# An antibody Fv against 2-amino-3-ketobutyrate coenzyme A ligase

The starting design was an antibody Fv that sat across both ends of a largely helical target, a sequence from Oceanospirillales 2-amino-3-ketobutyrate coenzyme A ligase that may represent a single domain.

Target sequence: MSELQDQLEALEKAIEDAEAEKRAFVKENPNGTGDKKERVRLYGKVEGARKALRDFKRANPQLL

Starting design: VH: QVQLQQSGPRLVRPSQTLSLTCAISGDSSSTDVIVDSWIRQSPSRGLEWLGRTYYQGRWINEYAVSVKSRITVNPDTSRNQFTLQLNSVTPEDTALYYCARGILDEDGDLKAYWGQGTLVTVSS VL: QSALTQPASVSGSPGQSITISCTGTSSGGVLIGFVTWYQQHPDKAPKVLLYYVKIRLSGVSSRFSGSKSGNTASLTISGLQAEDQADYHCSSVTNNNVLVFGGGTKLTVL

Structure prediction before any mutation:
Amino acid sequence: MSELQDQLEALEKAIEDAEAEKRAFVKENPNGTGDKKERVRLYGKVEGARKALRDFKRANPQLL
Amino acid sequence: QVQLQQSGPRLVRPSQTLSLTCAISGDSSSTDVIVDSWIRQSPSRGLEWLGRTYYQGRWINEYAVSVKSRITVNPDTSRNQFTLQLNSVTPEDTALYYCARGILDEDGDLKAYWGQGTLVTVSS
Amino acid sequence: QSALTQPASVSGSPGQSITISCTGTSSGGVLIGFVTWYQQHPDKAPKVLLYYVKIRLSGVSSRFSGSKSGNTASLTISGLQAEDQADYHCSSVTNNNVLVFGGGTKLTVL
């Protein structure tokens, strides 16, 4: 049970960290400026982190 | 649109089996993760989770320790129903019984639906 | 005694914030896991507000928030409204995927 709680917290932190990194990039590179490969990587990292949380919830439905 | 309709007896004698049915109407997606549960409530003990059933590659049943030796929760997917059987009841099993369905969609969003409750009295 | 301890009652005035605690019992060694919060009005079934400690169900006001510190989970209701007057329950998943409930908290809005 504590392993699942730790996993949830790590997944939530991964989302927060990825979003913060993306926000910093966007702030420094407004209006679509900046390195295109880095932009794709950062947006993909956010999407991947969010998907990981969705998958975790669906694998652990024992809430009721 | 999802509705849970409970049915079953309201009076059961000690030592008998309490059987309740929860019938579900309304649409859900074939990709939803569905968990079906029974919960009861009494003034003296408050809310008590009894058990659940759900499918993840196989049917999984999990039961509260206090009733594990007497309880069965069964899915009936062909009728979109699930049932509770509680054997060898005593007056301590007198309670308002709820069924509940949790639905996790493809996005991981939870919706929860409850039956209106069935007050079951266990008495001589 | 319940595996999870909640205060029996809490009160607040409209517009205020209140917090309801849910603690695993230290004497029983109960460690809370994934906590779910429920609202129950008189003569109605419970309604799930939050799951996984702090994730709100769709349609639940952002005035309801959840947190966990140590073996205590908390439900906070900000901007109290008359319709918030209800019973509030917590549940937690334990070691065997079993759910246990707290004793419930009656919230009065004065």

Binder residues carry H: or L: for the heavy or light chain, and target residues have no prefix. Numbering is sequential along each chain. All structures and effects on binding were computed predictions, not measurements.

The heavy chain gathered around the target's C-terminal stretch, especially R58, P61 and L64. The light chain covered L4, Q5 and L8 on the first helix, along with F56, K57 and L63. Each mutant was compared with the baseline, the best design up to that point.

## CDR-H3 and CDR-L2 around K57 and R58

H:D107->Y replaced an aspartate that grazed R54. Should it be adopted, the prediction ran, the target would be held equally tightly. Tyrosine also only brushed R54, suggesting a peripheral position, and the baseline stood.

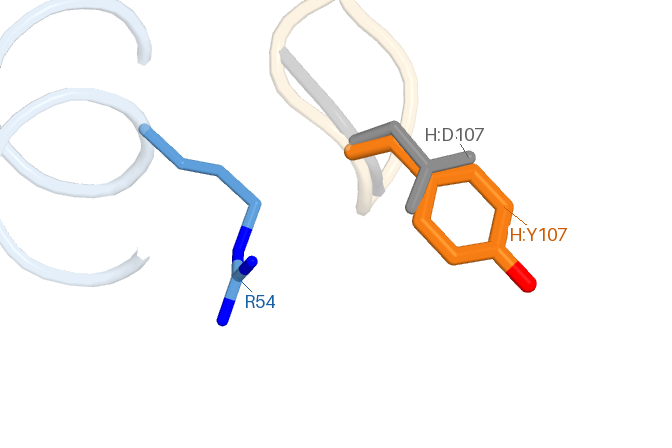
H:D107->Y near R54, with the old side chain gray, the new one orange and target residues blue. The close-ups each come from a single predicted structure, whose polar contacts are dashed; some don't hold up in repeat predictions, and the text doesn't count them.

H:L104->W enlarged a leucine that lay against R58 and P61. Engineered into the baseline, it preserved predicted binding and was not kept. Tryptophan touched K57, P61 and L63 and retained the backbone hydrogen bond to R58, apparently an even trade.

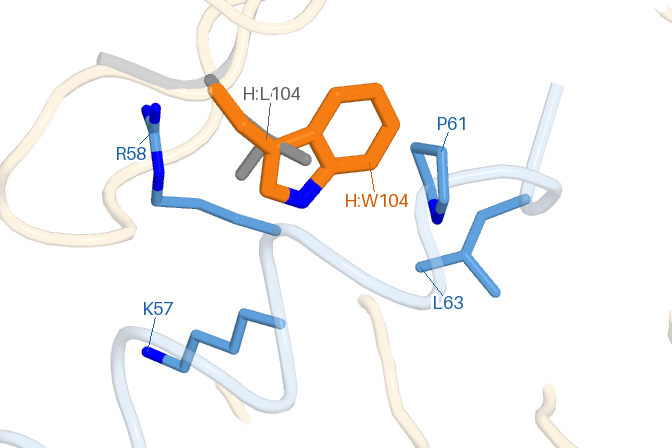
H:L104->W with K57, R58, P61 and L63.

L:Y52->I removed a tyrosine that contacted L8, F56, K57 and L63 and hydrogen-bonded to the N60 backbone. It seemed to enhance modelled affinity, and this mutant became the baseline. Isoleucine reached only L8 and K57, but H:R52 and H:Y54 gained contacts with Q62, so the benefit may have come from the interface resettling.

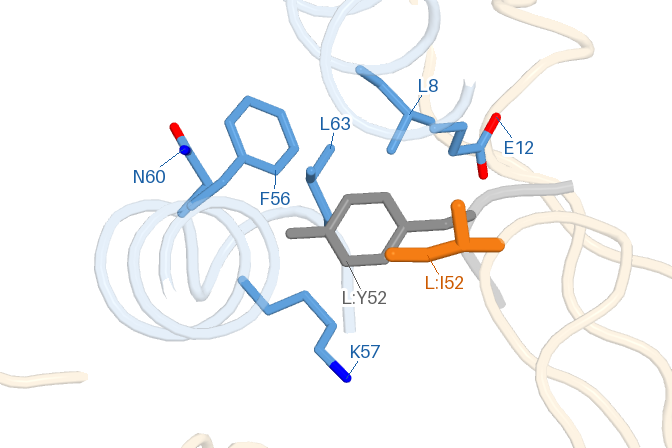
L:Y52->I with L8, F56, K57, N60 and L63.

L:I52->K put a charge where isoleucine met L8 and K57. If it was applied, computed binding went down sharply, so isoleucine stayed. The pose shifted, and lysine engaged N60 instead. A charged tip probably suited the surface between hydrophobic L8 and positive K57 poorly.

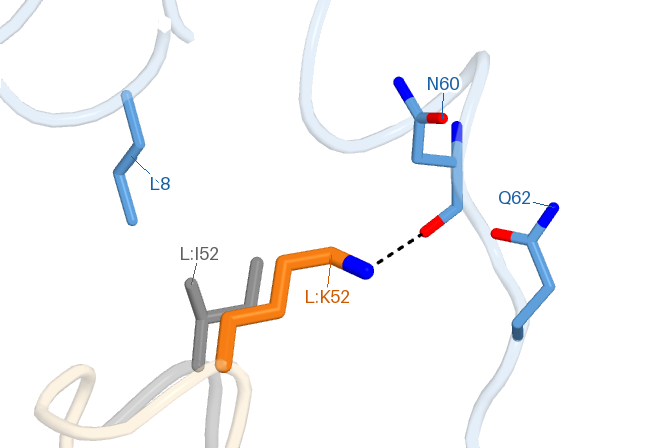
L:I52->K with L8, N60 and Q62, the old binder laid onto the new pose.

H:D105->N neutralized a residue whose backbone hydrogen-bonded to R58. It was expected to leave affinity intact and was set aside. The bond persisted, as suited a contact made by the main chain.

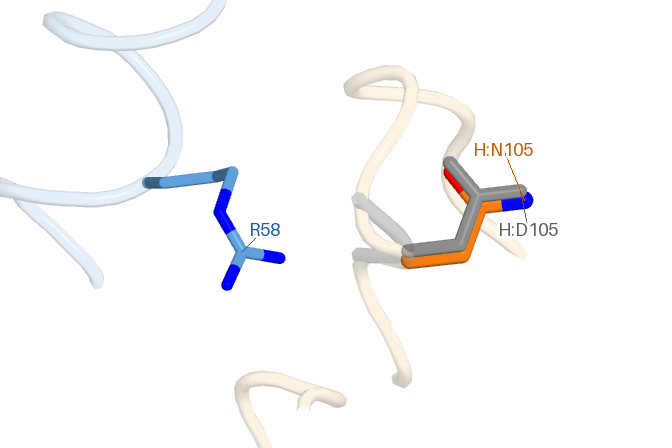
H:D105->N beside R58.

## The first helix and the C-terminal leucines

L:F34->Y added a hydroxyl to a ring nestled among L4, Q5, L8 and L63. Were it adopted, the target was predicted to be held more weakly, so phenylalanine remained. Tyrosine kept those contacts and bonded to the L4 backbone, which perhaps did not repay the cost of burying a polar group.

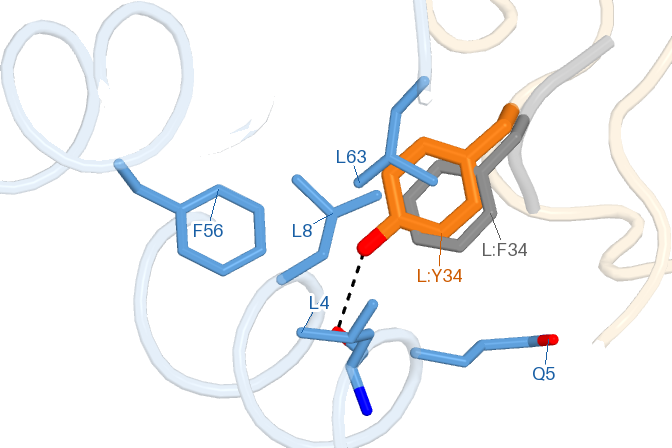
L:F34->Y among L4, Q5, L8, F56 and L63.

H:D32->W and L:Y51->M came together. The aspartate had skimmed R58, while the framework tyrosine rested on K57 and L64. Built into the baseline, the pair loosened modelled binding and was dropped. Tryptophan leaned on R58, but H:T31 and H:L104 lost their backbone bonds to it, and methionine gave up K57. Either mutation could have been responsible.

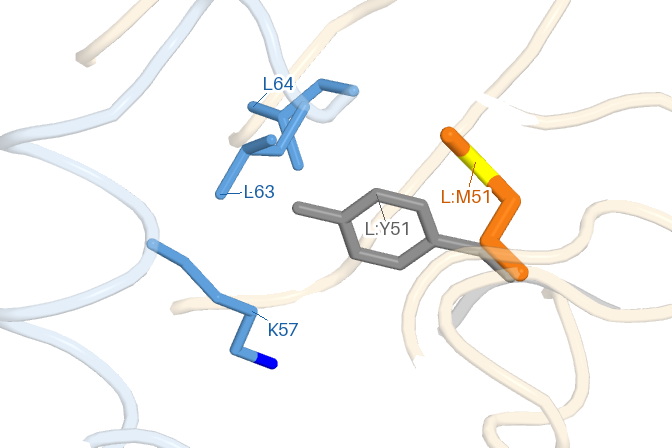
L:Y51->M with K57, L63 and L64.

H:L110->N replaced a leucine lying against L64. It appeared to leave predicted affinity intact and was not carried forward. Asparagine hardly reached L64, suggesting that this contact was dispensable.

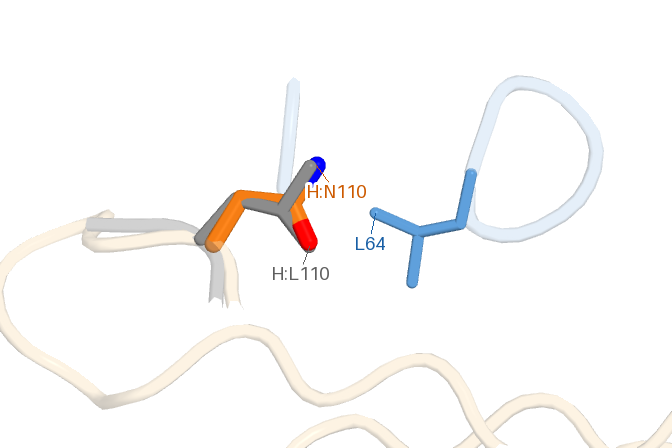
H:L110->N beside L64.

L:L99->R changed a leucine in only marginal contact with L64. With it applied, computed binding went up, and the mutant became the baseline. Arginine hydrogen-bonded to the backbones of L63 and L64. A polar side chain plausibly suited the exposed oxygens at the chain's end better than leucine did.

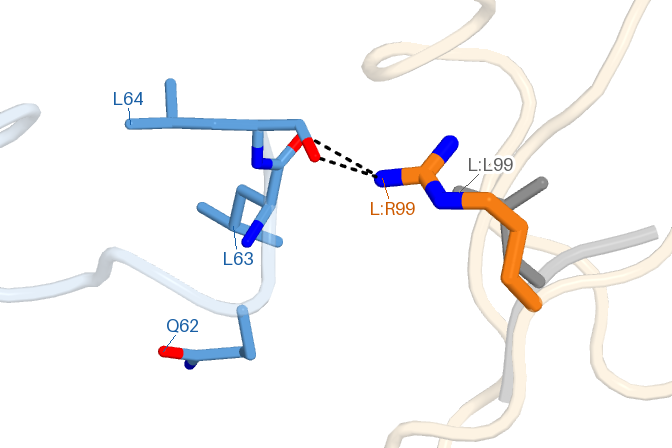
L:L99->R with Q62, L63 and L64.

L:L31->F and L:I52->R altered a leucine touching M1 and Q5 and the isoleucine touching L8 and K57. Together they were expected to lower affinity, and neither was kept. Phenylalanine added S2, while arginine reached L53 and formed a salt bridge with E12. However, arginine also lay close to positive K57, and L:Y51 lost its packing against K57 and L64. Repulsion would fit the earlier lysine result, although the pairing left the cause open.

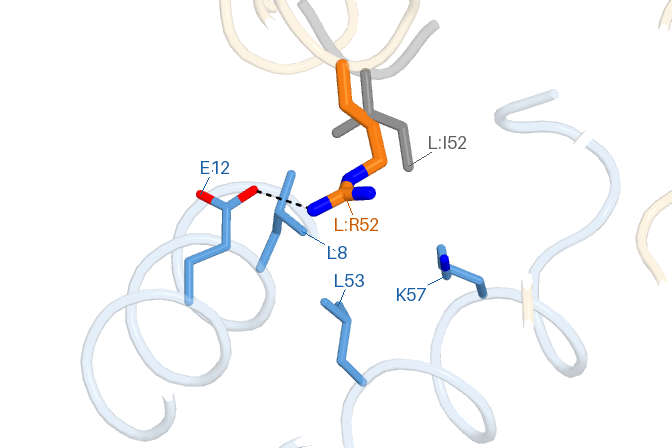
L:I52->R with L8, E12, L53 and K57.

## The loops facing R58, P61 and Q5

H:G102->I added a side chain where glycine made no lasting target contact. Should it be adopted, the modelled hold on the target would be equally tight, so the baseline stood. Isoleucine grazed L64. Backbone bonds to R58 were lost, perhaps offset by a new salt bridge between H:D32 and R58.

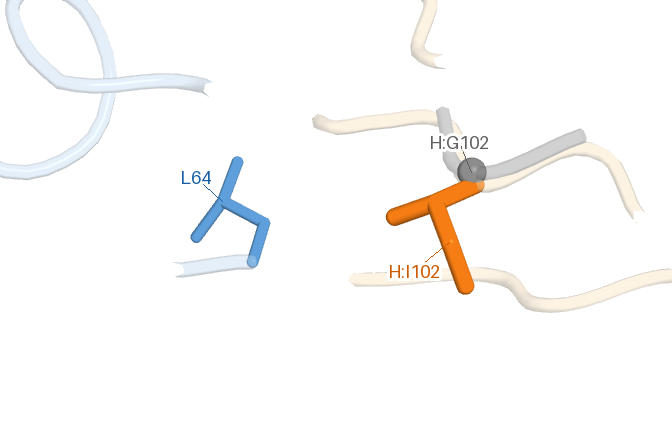
H:G102->I near L64.

H:Q56->L replaced a glutamine that bonded to the R58 backbone and touched P61. Introduced into the baseline, it preserved computed binding and was not retained. Leucine kept only the P61 contact, implying that the hydrogen bond added little.

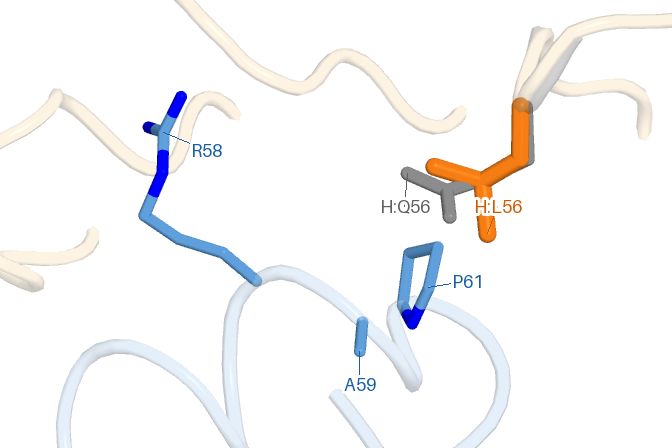
H:Q56->L with R58, A59 and P61.

L:I32->L swapped isomers at a residue whose backbone bonded to Q5. It seemed to leave predicted affinity unchanged, and isoleucine stayed. The bond survived, presumably because both side chains supported the same loop shape.

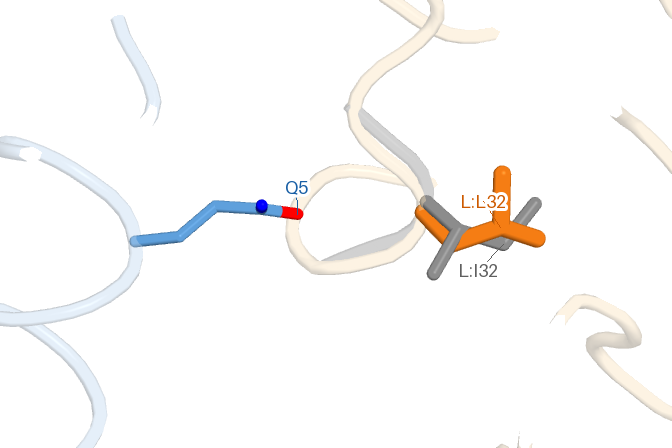
L:I32->L beside Q5.

H:V33->F enlarged a valine seated against R58 and P61. If it was applied, modelled binding fell steeply, and it was rejected. Phenylalanine additionally reached L64, but H:V35 lost P61, and the bonds from H:R52 to Q62 and H:L104 to R58 disappeared. The ring probably wedged its neighbors away from the target.

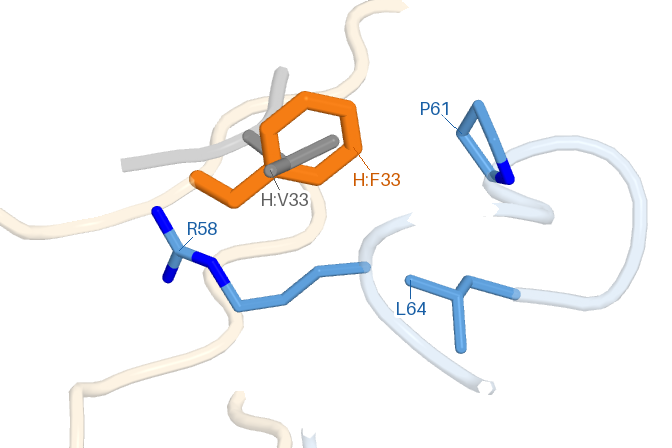
H:V33->F with R58, P61 and L64.

H:V35->A and L:I32->D changed a valine touching P61 and the isoleucine whose backbone held Q5. The pair was expected to lower affinity greatly and was discarded. In a shifted pose, alanine scarcely met P61, aspartate only brushed M1, and H:V33 left R58 and P61. Weakening either anchor might have unseated the binder.

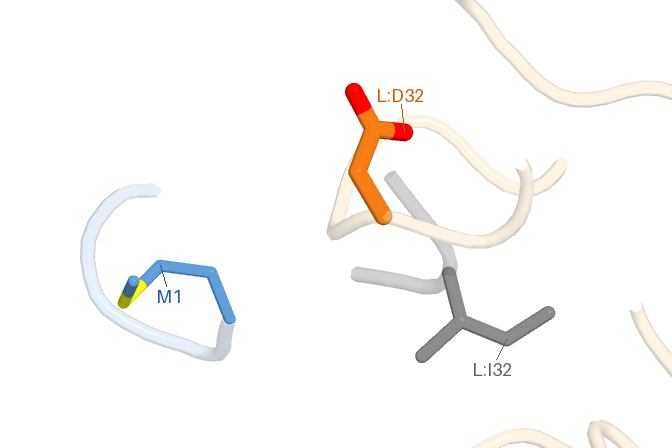
L:I32->D near M1, the old binder laid onto the new pose.

## The light-chain loops from E12 to L64

L:I55->R replaced an isoleucine at the fringe of K57. Were it adopted, the target was predicted to be held just as tightly, so the baseline stood. Arginine formed a salt bridge with E12, and L:K54 paired with E12 and E16. Exposure to water may have made these bridges worth little.

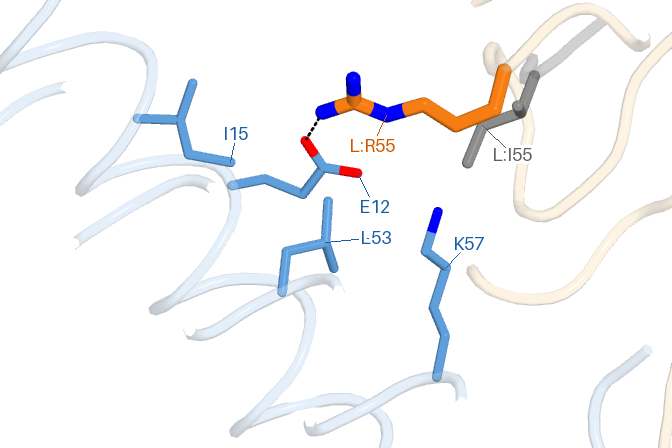
L:I55->R with E12, I15, L53 and K57.

L:G33->A and L:I52->Y changed a glycine whose backbone bonded to Q5 and the isoleucine against L8 and K57. Engineered into the baseline, they tightened predicted binding, and both were kept. Alanine retained the bond and added packing against Q5, while the restored tyrosine regained F56 and L63. Since isoleucine had earlier beaten tyrosine, either alanine supplied the gain or the preference at L:52 depended on its surroundings.

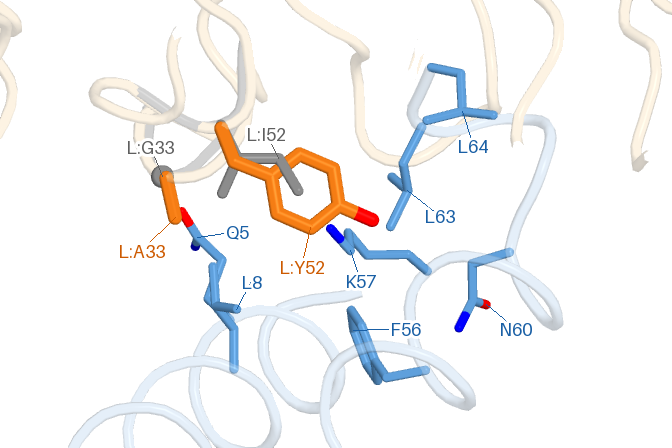
L:I52->Y and L:G33->A with Q5, L8, F56, K57 and L63.

L:R99->N shortened the arginine bonded to the L63 and L64 backbones. It seemed to leave computed affinity intact, and arginine stayed. Asparagine lost those bonds and merely grazed Q62, so they did not readily explain arginine's earlier advantage. Replacing leucine with something polar may have mattered more.

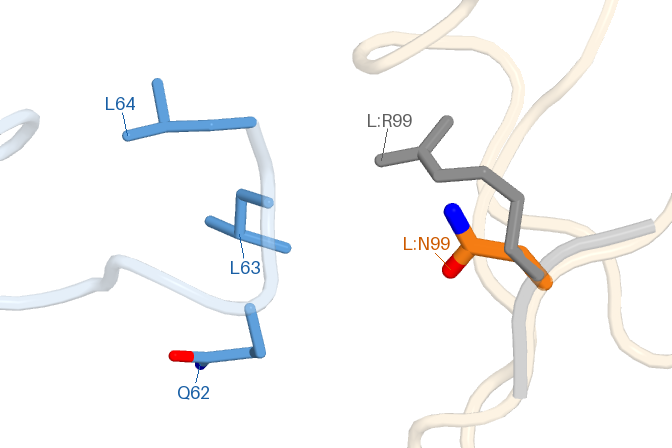
L:R99->N with Q62, L63 and L64.

## What the target wants from a binder

The best design differed from the start by L:G33->A and L:L99->R, with L:52 back at tyrosine. It was predicted to bind far better than the starting design, and its interface was modelled with confidence.

Final design: VH: QVQLQQSGPRLVRPSQTLSLTCAISGDSSSTDVIVDSWIRQSPSRGLEWLGRTYYQGRWINEYAVSVKSRITVNPDTSRNQFTLQLNSVTPEDTALYYCARGILDEDGDLKAYWGQGTLVTVSS VL: QSALTQPASVSGSPGQSITISCTGTSSGGVLIAFVTWYQQHPDKAPKVLLYYVKIRLSGVSSRFSGSKSGNTASLTISGLQAEDQADYHCSSVTNNNVRVFGGGTKLTVL

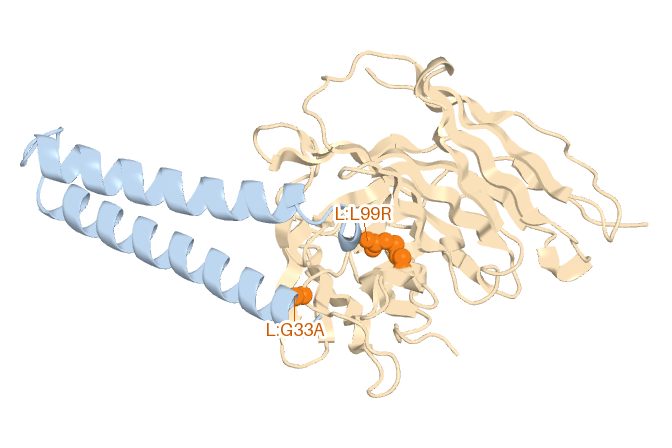
The final complex, with the target pale blue, the binder pale orange and side chains that differ from the start as orange spheres.

On the heavy chain, the predictions favored compact valines at H:33 and H:35 against P61, surrounded by backbone hydrogen bonds to R58. On the light chain, they favored phenylalanine at L:34 among the target's leucines and an uncharged, largely hydrophobic residue at L:52 against L8 and K57. The best combination paired L:Y52 with L:A33, in a loop whose backbone held Q5. Near the C terminus, L:99 did well with a polar side chain, either arginine or asparagine.

The predictions argued against bulk at H:33, a hydroxyl on the L:34 ring and positive charge at L:52. They also disfavored H:D32->W with L:Y51->M, and H:V35->A with L:I32->D, though these were tested only as pairs. Extra salt bridges at the rim brought no predicted gain.